# Reading an Interface, One Mutation at a Time

Our target is NADH-quinone oxidoreductase subunit C, a piece of respiratory complex I. The binder is a 63-residue miniprotein.

Target sequence: MLNLQPLLDQFQATTSQFRDNVRVVVAADKAHALLTTLKEQHGFDMLVDITAVDYLEYEGATDRFGVVYCVLSTETGERLVVKTHVNEPNPTLPTATNLWRGADWMEREVFDMFGITFAGHPDLRRILMPEEFTSYPLRKDYPLKGRGERHNFPVITRSES

Starting binder sequence: GLYRADYDTYEEYLRDLKEEIKEDIISEYNYLYYDNGGRPSYPQVRLLLRMIAAYEQVEDLLQ

Predicted complex (target, then binder):
């Protein structure tokens, strides 16, 4: 079991409780260094998920977006959740594609759905919505019926064909 | 699921994990695009993409 306290001290990070799980919360400008340390020094060799939360209209929220990384050690089975925050007008984080290949399309998904960009990503473009689509459908200020767009996702070709 | 502790070597664990993920990808893809009317929801597409990413990362670990 990883002892979090040295990481919290090094990166001026805190913990928060979420559904019986502890999350490490870190400022955006320290998030990539924390993730790098987890991969290179603590064996978190697999990225399970990158997701985002739009806090628009949350009471007490001081940030517009949370960005959440779930990482895993394949050797120990240990999981860790790292959360950071980014804001408009240009919500941006350094890419994690240099750490985990799985970040490639997960960052594209977050970009596609929320408009959060990942600096240094080799090919940051929409993956689910058409390139002409100018809205971000998981933002809370997105209309319920959309803007005349359909929510049909493109067919994913099989990797073996 | 598969657990690392049930294997004598890390490589054996990863090879079985890779094959399990592949079978799950194929099953989910066929369900979503051939059995489910070809109109998967966003959460369904999201899950499939995570499974593919996991497969690729296990491949990288086996290199």
């Amino acid at each position: 079991m990883l002892n979090l306290q040295p990481l919290l001290d090094q990166f001026q990070a805190t913990t928060s409780q979420f559904r019986d799980n502890v999350r490490v919360v870190v400022a955006a400008d320290k998030a990539h260094a924390l993730l790098t340390t987890l991969k290179e020094q603590h064996g978190f060799d697999m990225l399970v998920d990158i997701t985002a939360v739009d806090y628009l209209e949350y009471e007490g929220a001081t940030d517009r977006f949370g960005v959440v990384y779930c990482v895993l050690s394949t050797e120990t089975g240990e999981r860790l959740v790292v959360k950071t925050h980014v804001n408009e007008p240009n919500p941006t984080l350094p890419t994690a594609t240099n750490l985990w290949r799985g970040a490639d399309w997960m960052e594209r998904e977050v970009f596609d759905m929320f408009g959060i960009t990942f600096a240094g990503h080799p090919d940051l473009r929409r993956i689910l919505m058409p390139e002409e689509f100018t809205s971000y459908p998981l933002r809370k200020d997105y209309p319920l019926k959309g803007r005349g767009e359909r929510h049909n996702f493109p067919v994913i070709t099989r990797s073996e064909s | 699921g598969l657990y690392r502790a049930d294997y004598d070597t890390y490589e054996e664990y990863l090879r079985d994990l890779k094959e399990e993920i592949k079978e799950d990808i194929i099953s989910e893809y066929n369900y979503l695009y051939y059995d489910n009317g070809g109109r998967p929801s966003y959460p369904q597409v999201r899950l499939l993409l995570r499974m593919i990413a996991a497969y690729e990362q296990v491949e990288d670990l086996l290199q």

A structure prediction model supplies every structure and every binding outcome in this talk; nothing here is measured.

Now the site. On the target, a strand running from D45 to T51 lies near a helix that carries R101, G102, W105, M106, E109 and M113. Loops add T74, E75, L128, L138, F153, V155 and I156. So we have acids at D45, D49 and E109, a base at R101, and greasy surface in between.

The binder meets this mostly with its second helix: Y42, R46, L49, R50, E56, Q57, D60 and L61. Its first helix adds Y10 and Y33. Each design below starts from the current lead, meaning the best design so far. Try calling each result before you hear it.

## R to Q at 50, A to G at 53, A to P at 54, E to D at 56

In the starting binder, R50 forms salt bridges with target D49 and E109, hydrogen-bonds to the backbone of I50 and packs on M106. E56 packs on R101 and bonds to it through its own backbone. A53 and A54 make only slight contact, with G102 and M106 and with M46.

Carrying these four mutations, the binder is predicted to bind far worse than the current lead, so the start stays in place. The model finds no placement it trusts, so there are no new contacts to read. Losing the charge at position 50 probably hurts, but four changes came together and none can be singled out.

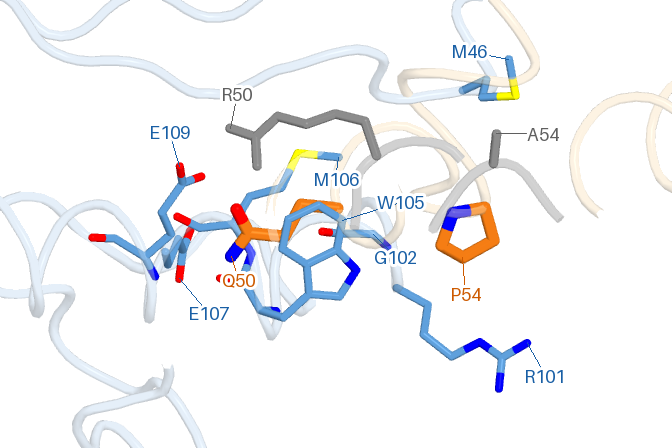
Close-up of R to Q at position 50 and A to P at position 54, laid onto the earlier design's pose, with the old side chains gray, the new ones orange and target residues including R101, M106 and E109 blue. In every panel, a dashed line is a polar contact in that particular model; some don't hold up in repeat predictions, and the text doesn't count them.

## Y to F at 10, Y to F at 33, R to M at 50, D to E at 60

Y10 hydrogen-bonds to target D45 and T74 and packs on T74 and E75. Y33 rests against V155. R50 holds D49 and E109, and D60 pairs with R101.

The binder is changed at all four positions, and what follows for predicted binding is severe impairment. The lead is unchanged. Again the docking is too uncertain to list contacts. Methionine cannot replace arginine's charge, and phenylalanine lacks tyrosine's hydroxyl; either loss may contribute, but the set doesn't separate them.

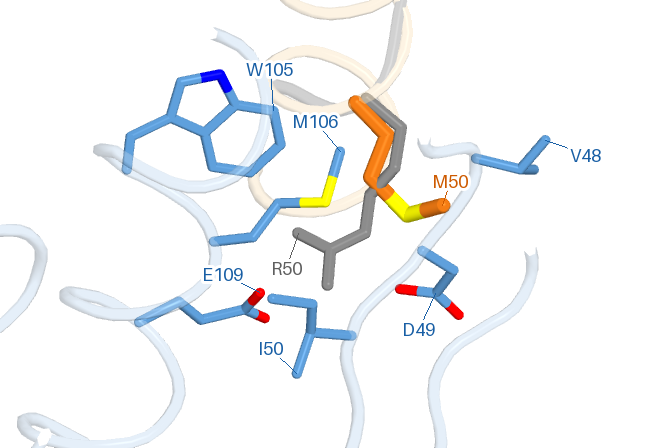
Close-up of R to M at position 50, laid onto the earlier design's pose, with target residues including D49, I50, M106 and E109.

## R to K at 50

This time position 50 changes alone. R50 still has its salt bridges to D49 and E109, its bond to the I50 backbone and its packing on M106.

The lysine variant's predicted grip on the target is about as tight as before. It isn't carried forward. K50 keeps the salt bridge with D49 and packs on D49 and W105, but its link to E109 goes. Elsewhere, L49 gains a backbone hydrogen bond to W105, while Y42 loses packing on M113 and L138, and R46 loses its bond to T51. The likely reason for the tie is that the positive charge survives.

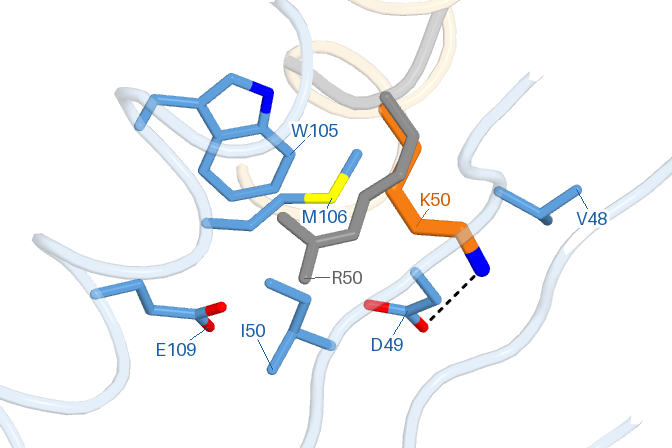
Close-up of R to K at position 50, with target residues including D49, I50, W105 and E109.

## Y to A at 42

Y42 hydrogen-bonds to target E109 and packs on E109, M113, L128, L138 and F153.

Set against the current lead, this design is predicted to underperform it, and the lead stands. A42 holds nothing steadily, the pose shifts, and R46 loses its salt bridge with D49 and its bond to T51. Alanine is probably just too small to replace the ring's contacts.

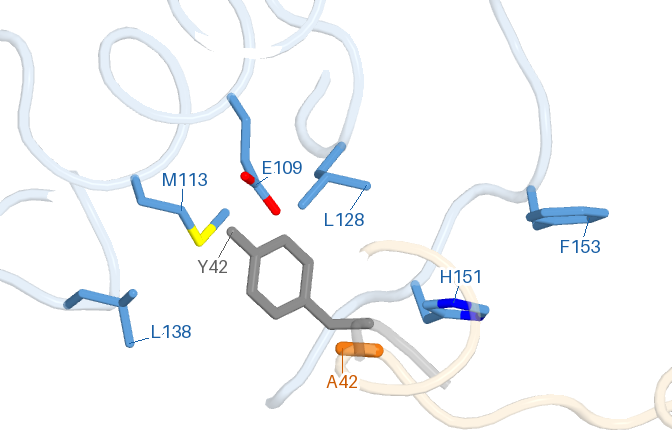
Close-up of Y to A at position 42, with target residues including E109, M113, L128, L138 and F153.

## R to S at 46

R46 forms salt bridges with D49 and E109, hydrogen-bonds to T51 and to the backbone of I50, and packs on E109.

Carrying serine here, the binder is predicted to bind worse than the current lead, which we keep. S46 retains one hydrogen bond, to E109. Serine is short and uncharged, so the lost salt bridges are the likely cost.

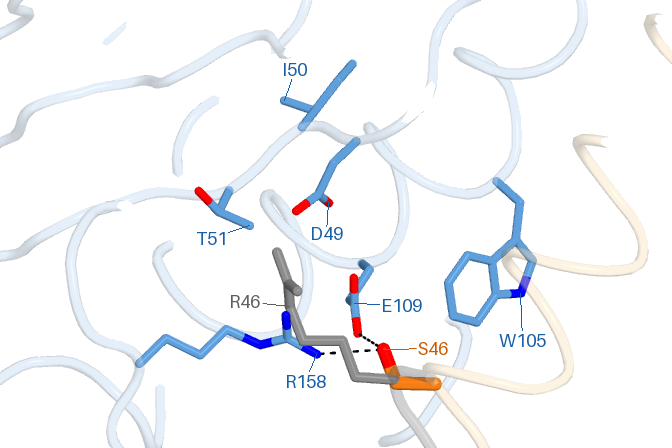
Close-up of R to S at position 46, with target residues including D49, I50, T51 and E109.

## L to I at 14, Y to E at 42, V to A at 45, D to E at 60

L14 lightly brushes T74, and V45 does the same to L128 and I156. Y42 has its broad set of contacts around E109, and D60 has its salt bridge with R101.

With these four mutations in the binder, what follows for predicted binding is impairment, and the lead doesn't move. The pose is different. I14 now packs on T74, but E42 and A45 keep no steady contact and E60 only grazes R101. Losing the aromatic ring at position 42 is a likely contributor, though the group cannot prove it.

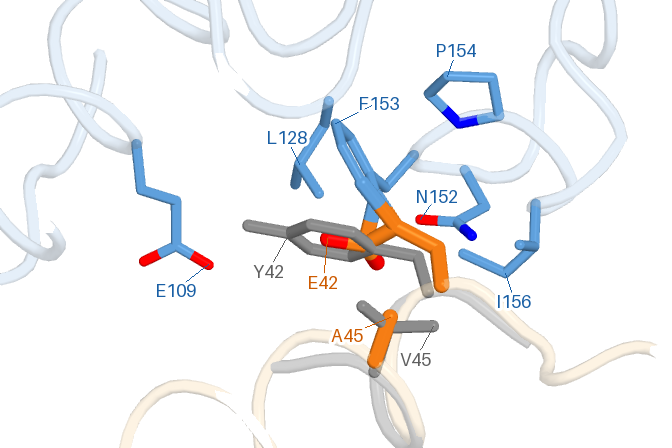
Close-up of Y to E at position 42 and V to A at position 45, with the old binder laid onto the new pose and target residues including E109, L128, F153 and I156.

## Y to M at 33, Q to I at 57

Y33 packs on V155. Q57 packs on M46, L47 and G102, and its side chain hydrogen-bonds to the L47 backbone.

This double variant's grip on the target is predicted to be far looser than before, so the start remains our lead. No reliable docking emerges. Isoleucine cannot make glutamine's hydrogen bond, which may matter, but position 33 changed too.

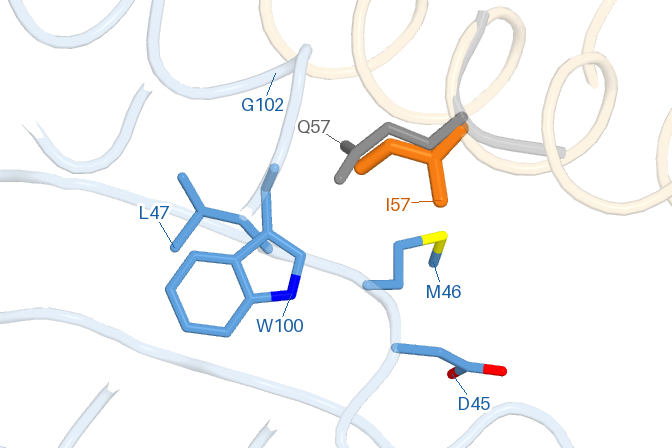
Close-up of Q to I at position 57, laid onto the earlier design's pose, with target residues including M46, L47 and G102.

## L to F at 61

L61 sits near the end of the second helix and packs on target D45.

Measured against the current lead, phenylalanine is predicted to underperform by a wide margin, and it is dropped. The model can't settle on a pose. Perhaps the larger ring doesn't fit beside D45, but without trusted contacts that is only a guess.

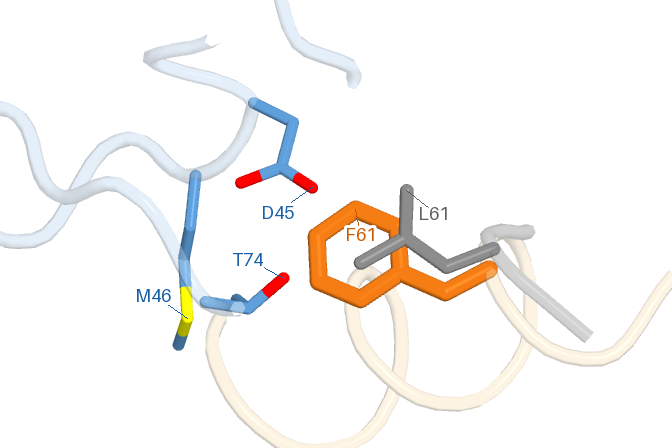
Close-up of L to F at position 61, with target residues D45, M46 and T74.

## L to R at 49

L49 packs on W105 and I156, in the greasy middle of the site.

Carrying arginine at 49, the binder is predicted to bind worse than the current lead, which stays. The pose shifts, and R49 only skims I127, L128 and M129. Y10 loses packing on T74, and Y42 loses L138 and F153. A charged side chain probably suits this nonpolar patch poorly.

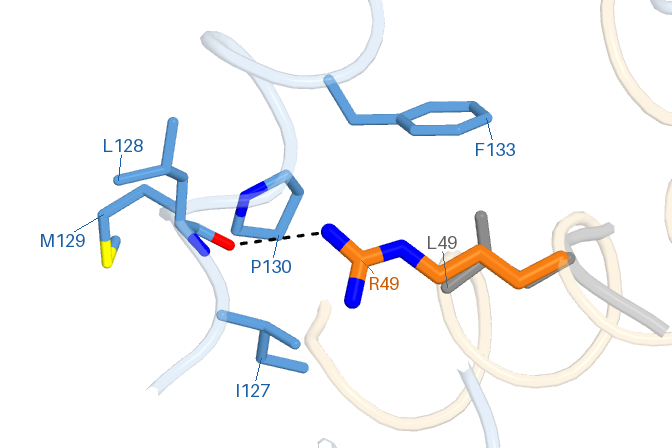
Close-up of L to R at position 49, with the old binder laid onto the new pose and target residues including I127, L128 and M129.

## T to D at 9, L to R at 49, A to V at 54, Q to E at 57

T9 has no steady contact with the target, and A54 barely reaches M46. L49 packs on W105 and I156, and Q57 holds M46, G102 and the L47 stretch.

The binder takes on all four mutations, and what follows for predicted binding is severe impairment. The lead is untouched, and the new interface can't be read with confidence. The arginine at 49 was already unfavorable alone; what the other three add is unknown.

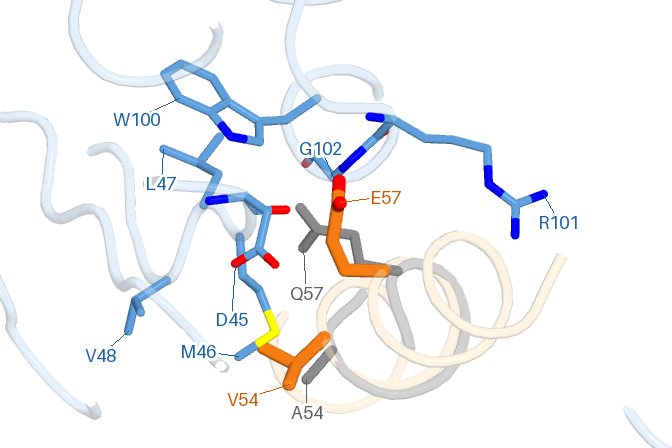
Close-up of Q to E at position 57 and A to V at position 54, laid onto the earlier design's pose, with target residues including M46, L47 and G102.

## Y to E at 10, Y to H at 33, R to L at 46, L to N at 61

Y10 bonds to D45 and T74, Y33 packs on V155, R46 bridges D49 and E109, and L61 packs on D45.

The quadruple variant's predicted grip is far looser than before, and we keep the start. No dependable pose comes back. Glutamate at 10 puts a negative charge near acidic D45, and leucine at 46 removes a positive one. Both plausibly hurt, but neither is isolated.

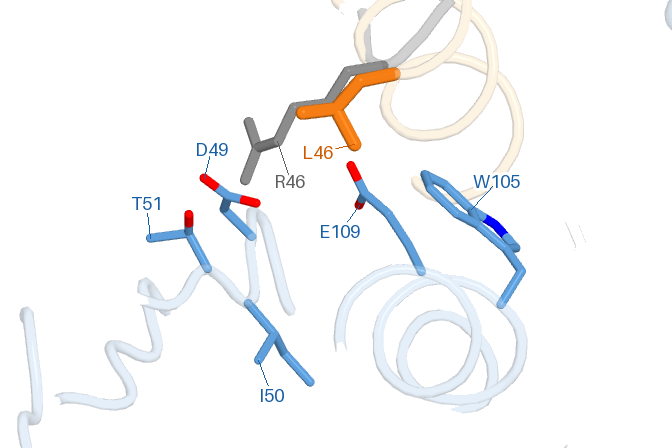
Close-up of R to L at position 46, laid onto the earlier design's pose, with target residues including D49, I50, T51 and E109.

## Y to R at 10

Position 10 now changes alone. Y10 hydrogen-bonds to D45 and T74 and packs on T74 and E75.

Set against the current lead, arginine is predicted to outperform it, and this design becomes the new lead. R10 forms a salt bridge with D45 and keeps a hydrogen bond to T74, while L14 now packs on T74. The likely gain is opposite charge: a base facing an acid.

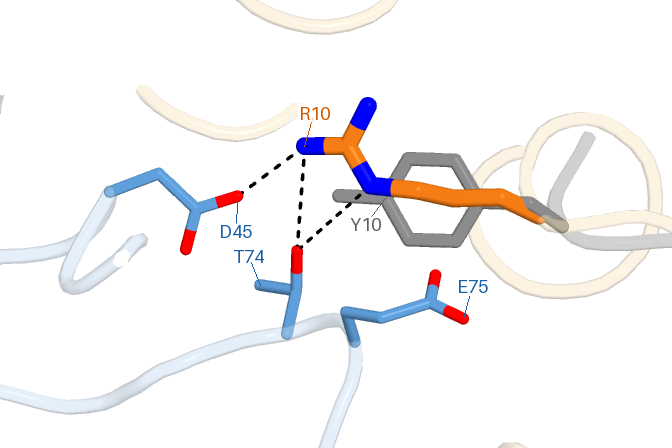
Close-up of Y to R at position 10, with target residues D45, T74 and E75.

## I to T at 21, M to L at 51

With R10 in place, neither I21 nor M51 steadily touches the target.

Carrying both mutations, the binder is predicted to bind better than the current lead, and both are carried forward. T21 and L51 still touch nothing on the target. Instead, binder R4 gains side-chain hydrogen bonds to the backbones of T74 and E75, and packs on T76. How two remote changes lead to that, the contacts don't say.

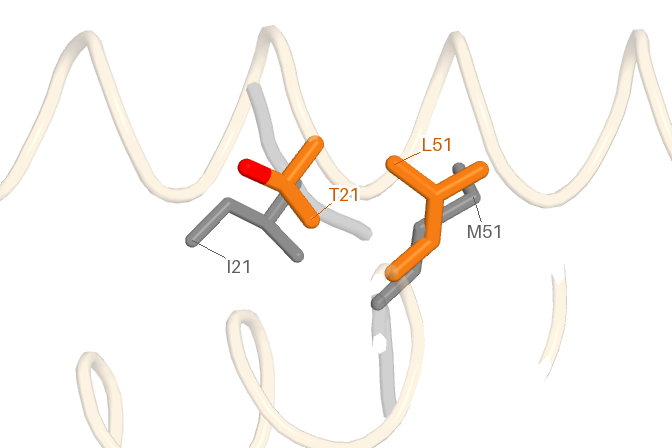
Close-up of I to T at position 21 and M to L at position 51, with no target residue close enough to be drawn.

## Y to R at 42, D to R at 60

Y42 still has its hydrogen bond to E109 and its wide packing, and D60 its salt bridge with R101.

The binder is changed to arginine at both positions, and what follows for predicted binding is severe impairment. The lead holds. The pose shifts: R42 packs on P137 and F153, R60 lies against R101, and E56 loses its packing there. Like charges at R60 and R101 probably repel, but the share owed to position 42 is unclear.

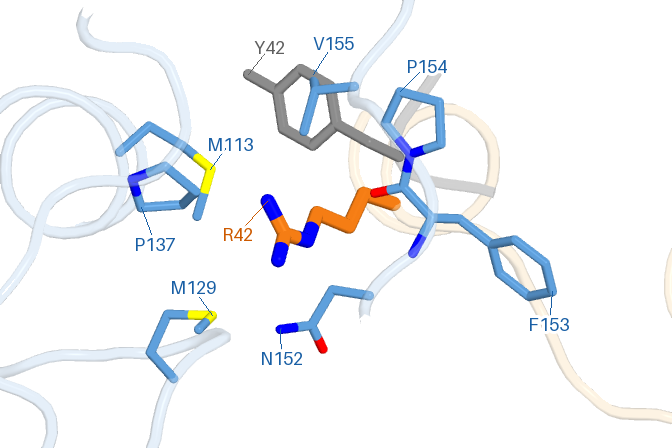
Close-up of Y to R at position 42, with target residues including M113, P137, F153 and V155.

## Y to R at 3, V to A at 45, L to I at 49, E to V at 59

Y3 and E59 have no steady target contact. V45 packs on F153, and L49 packs on W105, E109 and I156.

This variant's grip on the target is predicted to be tighter than before, and all four mutations join the lead. I49 packs on W105, M106, E109 and I127; A45 packs on L128. R3 and V59 still touch nothing, and R46 loses its packing on E109. Isoleucine keeps position 49 nonpolar, which fits the patch, but the gain belongs to the group.

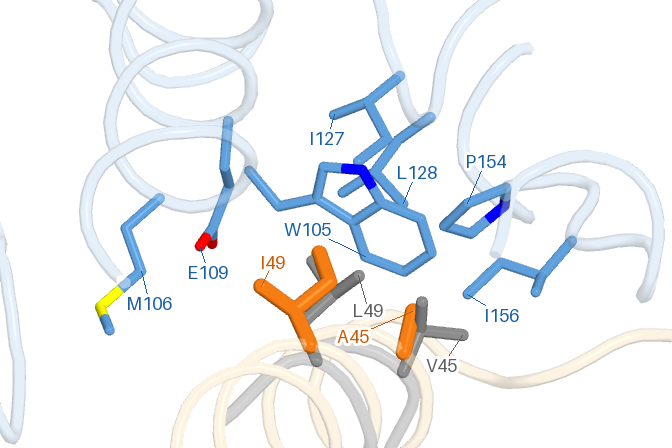
Close-up of L to I at position 49 and V to A at position 45, with target residues including W105, M106, I127 and L128.

## Y to F at 13, R to N at 50, A to L at 53, Q to T at 57

Y13 packs on T74 and A53 on G102. R50 bridges D49 and E109, and Q57 packs on M46 and G102 while bonding to the L47 backbone.

Compared with the current lead, this set is predicted to underperform badly, so nothing is carried forward. The binder's placement is left unresolved. Asparagine removes the charge at 50, a likely cost, though three other changes share the blame.

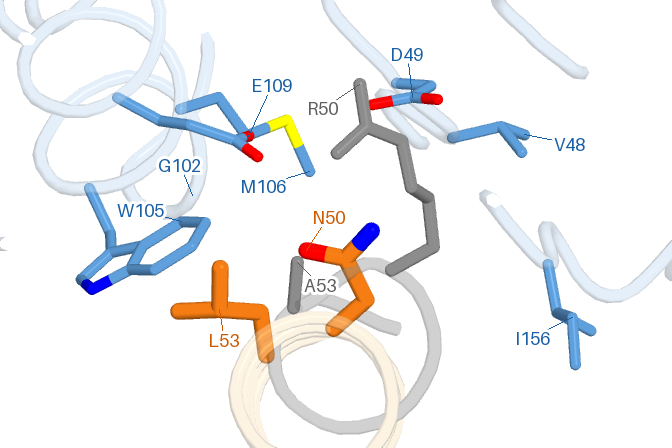
Close-up of R to N at position 50 and A to L at position 53, with target residues including D49, G102, M106 and E109.

## A to L at 45, A to V at 54

A45 packs on L128, and A54 barely meets M46.

Carrying this pair, the binder is predicted to bind about like the current lead, which remains as it was. L45 packs on L128 and F153, and V54 still only grazes M46. R46 regains a hydrogen bond to T51, while V58 loses its packing on M46. Small gains and losses may cancel.

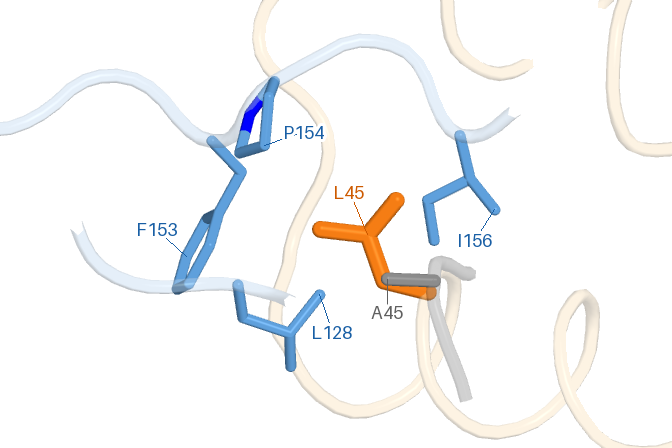
Close-up of A to L at position 45, with target residues L128, F153, P154 and I156.

## I to W at 49

I49 packs on W105, M106, E109 and I127.

The binder is changed to tryptophan here, and what follows for predicted binding is severe impairment. The lead keeps its isoleucine. Yet W49 still packs on W105, E109 and I127, R46 regains packing on E109, and E56 gains a salt bridge with R101. These contacts don't explain the drop; tryptophan's bulk is one possible cause.

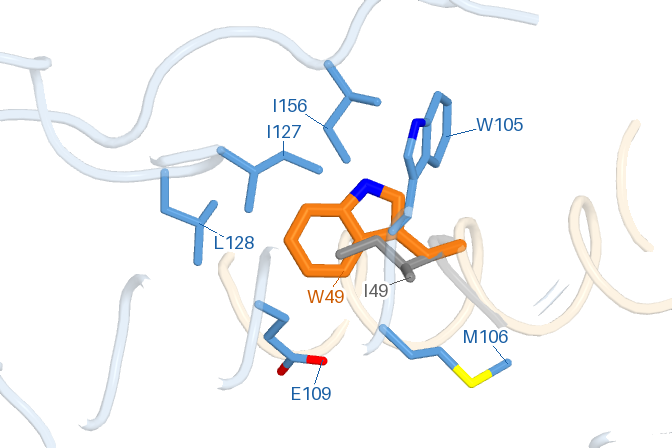
Close-up of I to W at position 49, with target residues including W105, M106, E109 and I127.

## A to G at 54

A54 makes only marginal contact with M46.

The glycine variant's grip is predicted to be no tighter or looser than before, and the lead keeps alanine. G54 touches M46 just as faintly, so there was probably little contact to lose.

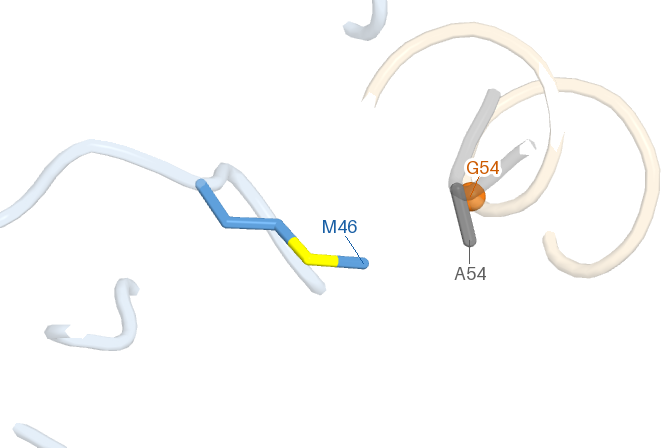
Close-up of A to G at position 54, with target residue M46.

## The best design

The overall best is the lead set by the group at 3, 45, 49 and 59, which also carries R10, T21 and L51.

Final binder sequence: GLRRADYDTREEYLRDLKEETKEDIISEYNYLYYDNGGRPSYPQARLLIRLIAAYEQVVDLLQ

It is predicted to bind far better than the start, in a confidently modelled pose. R4 now also has a salt bridge with E75.

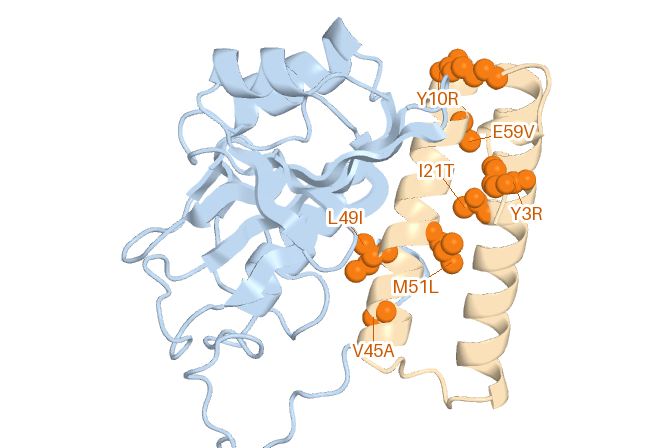
The whole final complex, with the target pale blue, the binder pale orange and the side chains that differ from the start shown as orange spheres.

## What this target wants from a binder

The predictions favor positive charge facing the target's acids. At position 10, arginine beats tyrosine opposite D45. At 50, lysine matches arginine beside D49, while every set with an uncharged residue there fares far worse. At 46, arginine reaches D49 and E109, and serine is a poor substitute.

They favor a nonpolar, mid-sized side chain at 49, against W105 and its neighbors. Arginine and tryptophan both lose there; isoleucine does well, but only as part of a group. At 42, keep the tyrosine: alanine alone is worse, and the sets with glutamate or arginine also lose.

Around R101, keep D60 and E56. Arginine at 60 is suspect, though never tested alone. Keep Q57 for the L47 backbone, since every set that changes it does far worse, and keep L61, where phenylalanine alone is heavily penalized.

Position 54 tolerates glycine, and valine is tolerated alongside leucine at 45. Finally, changes at 21 and 51 can accompany a predicted gain without touching the target, so contacts alone don't tell the whole story.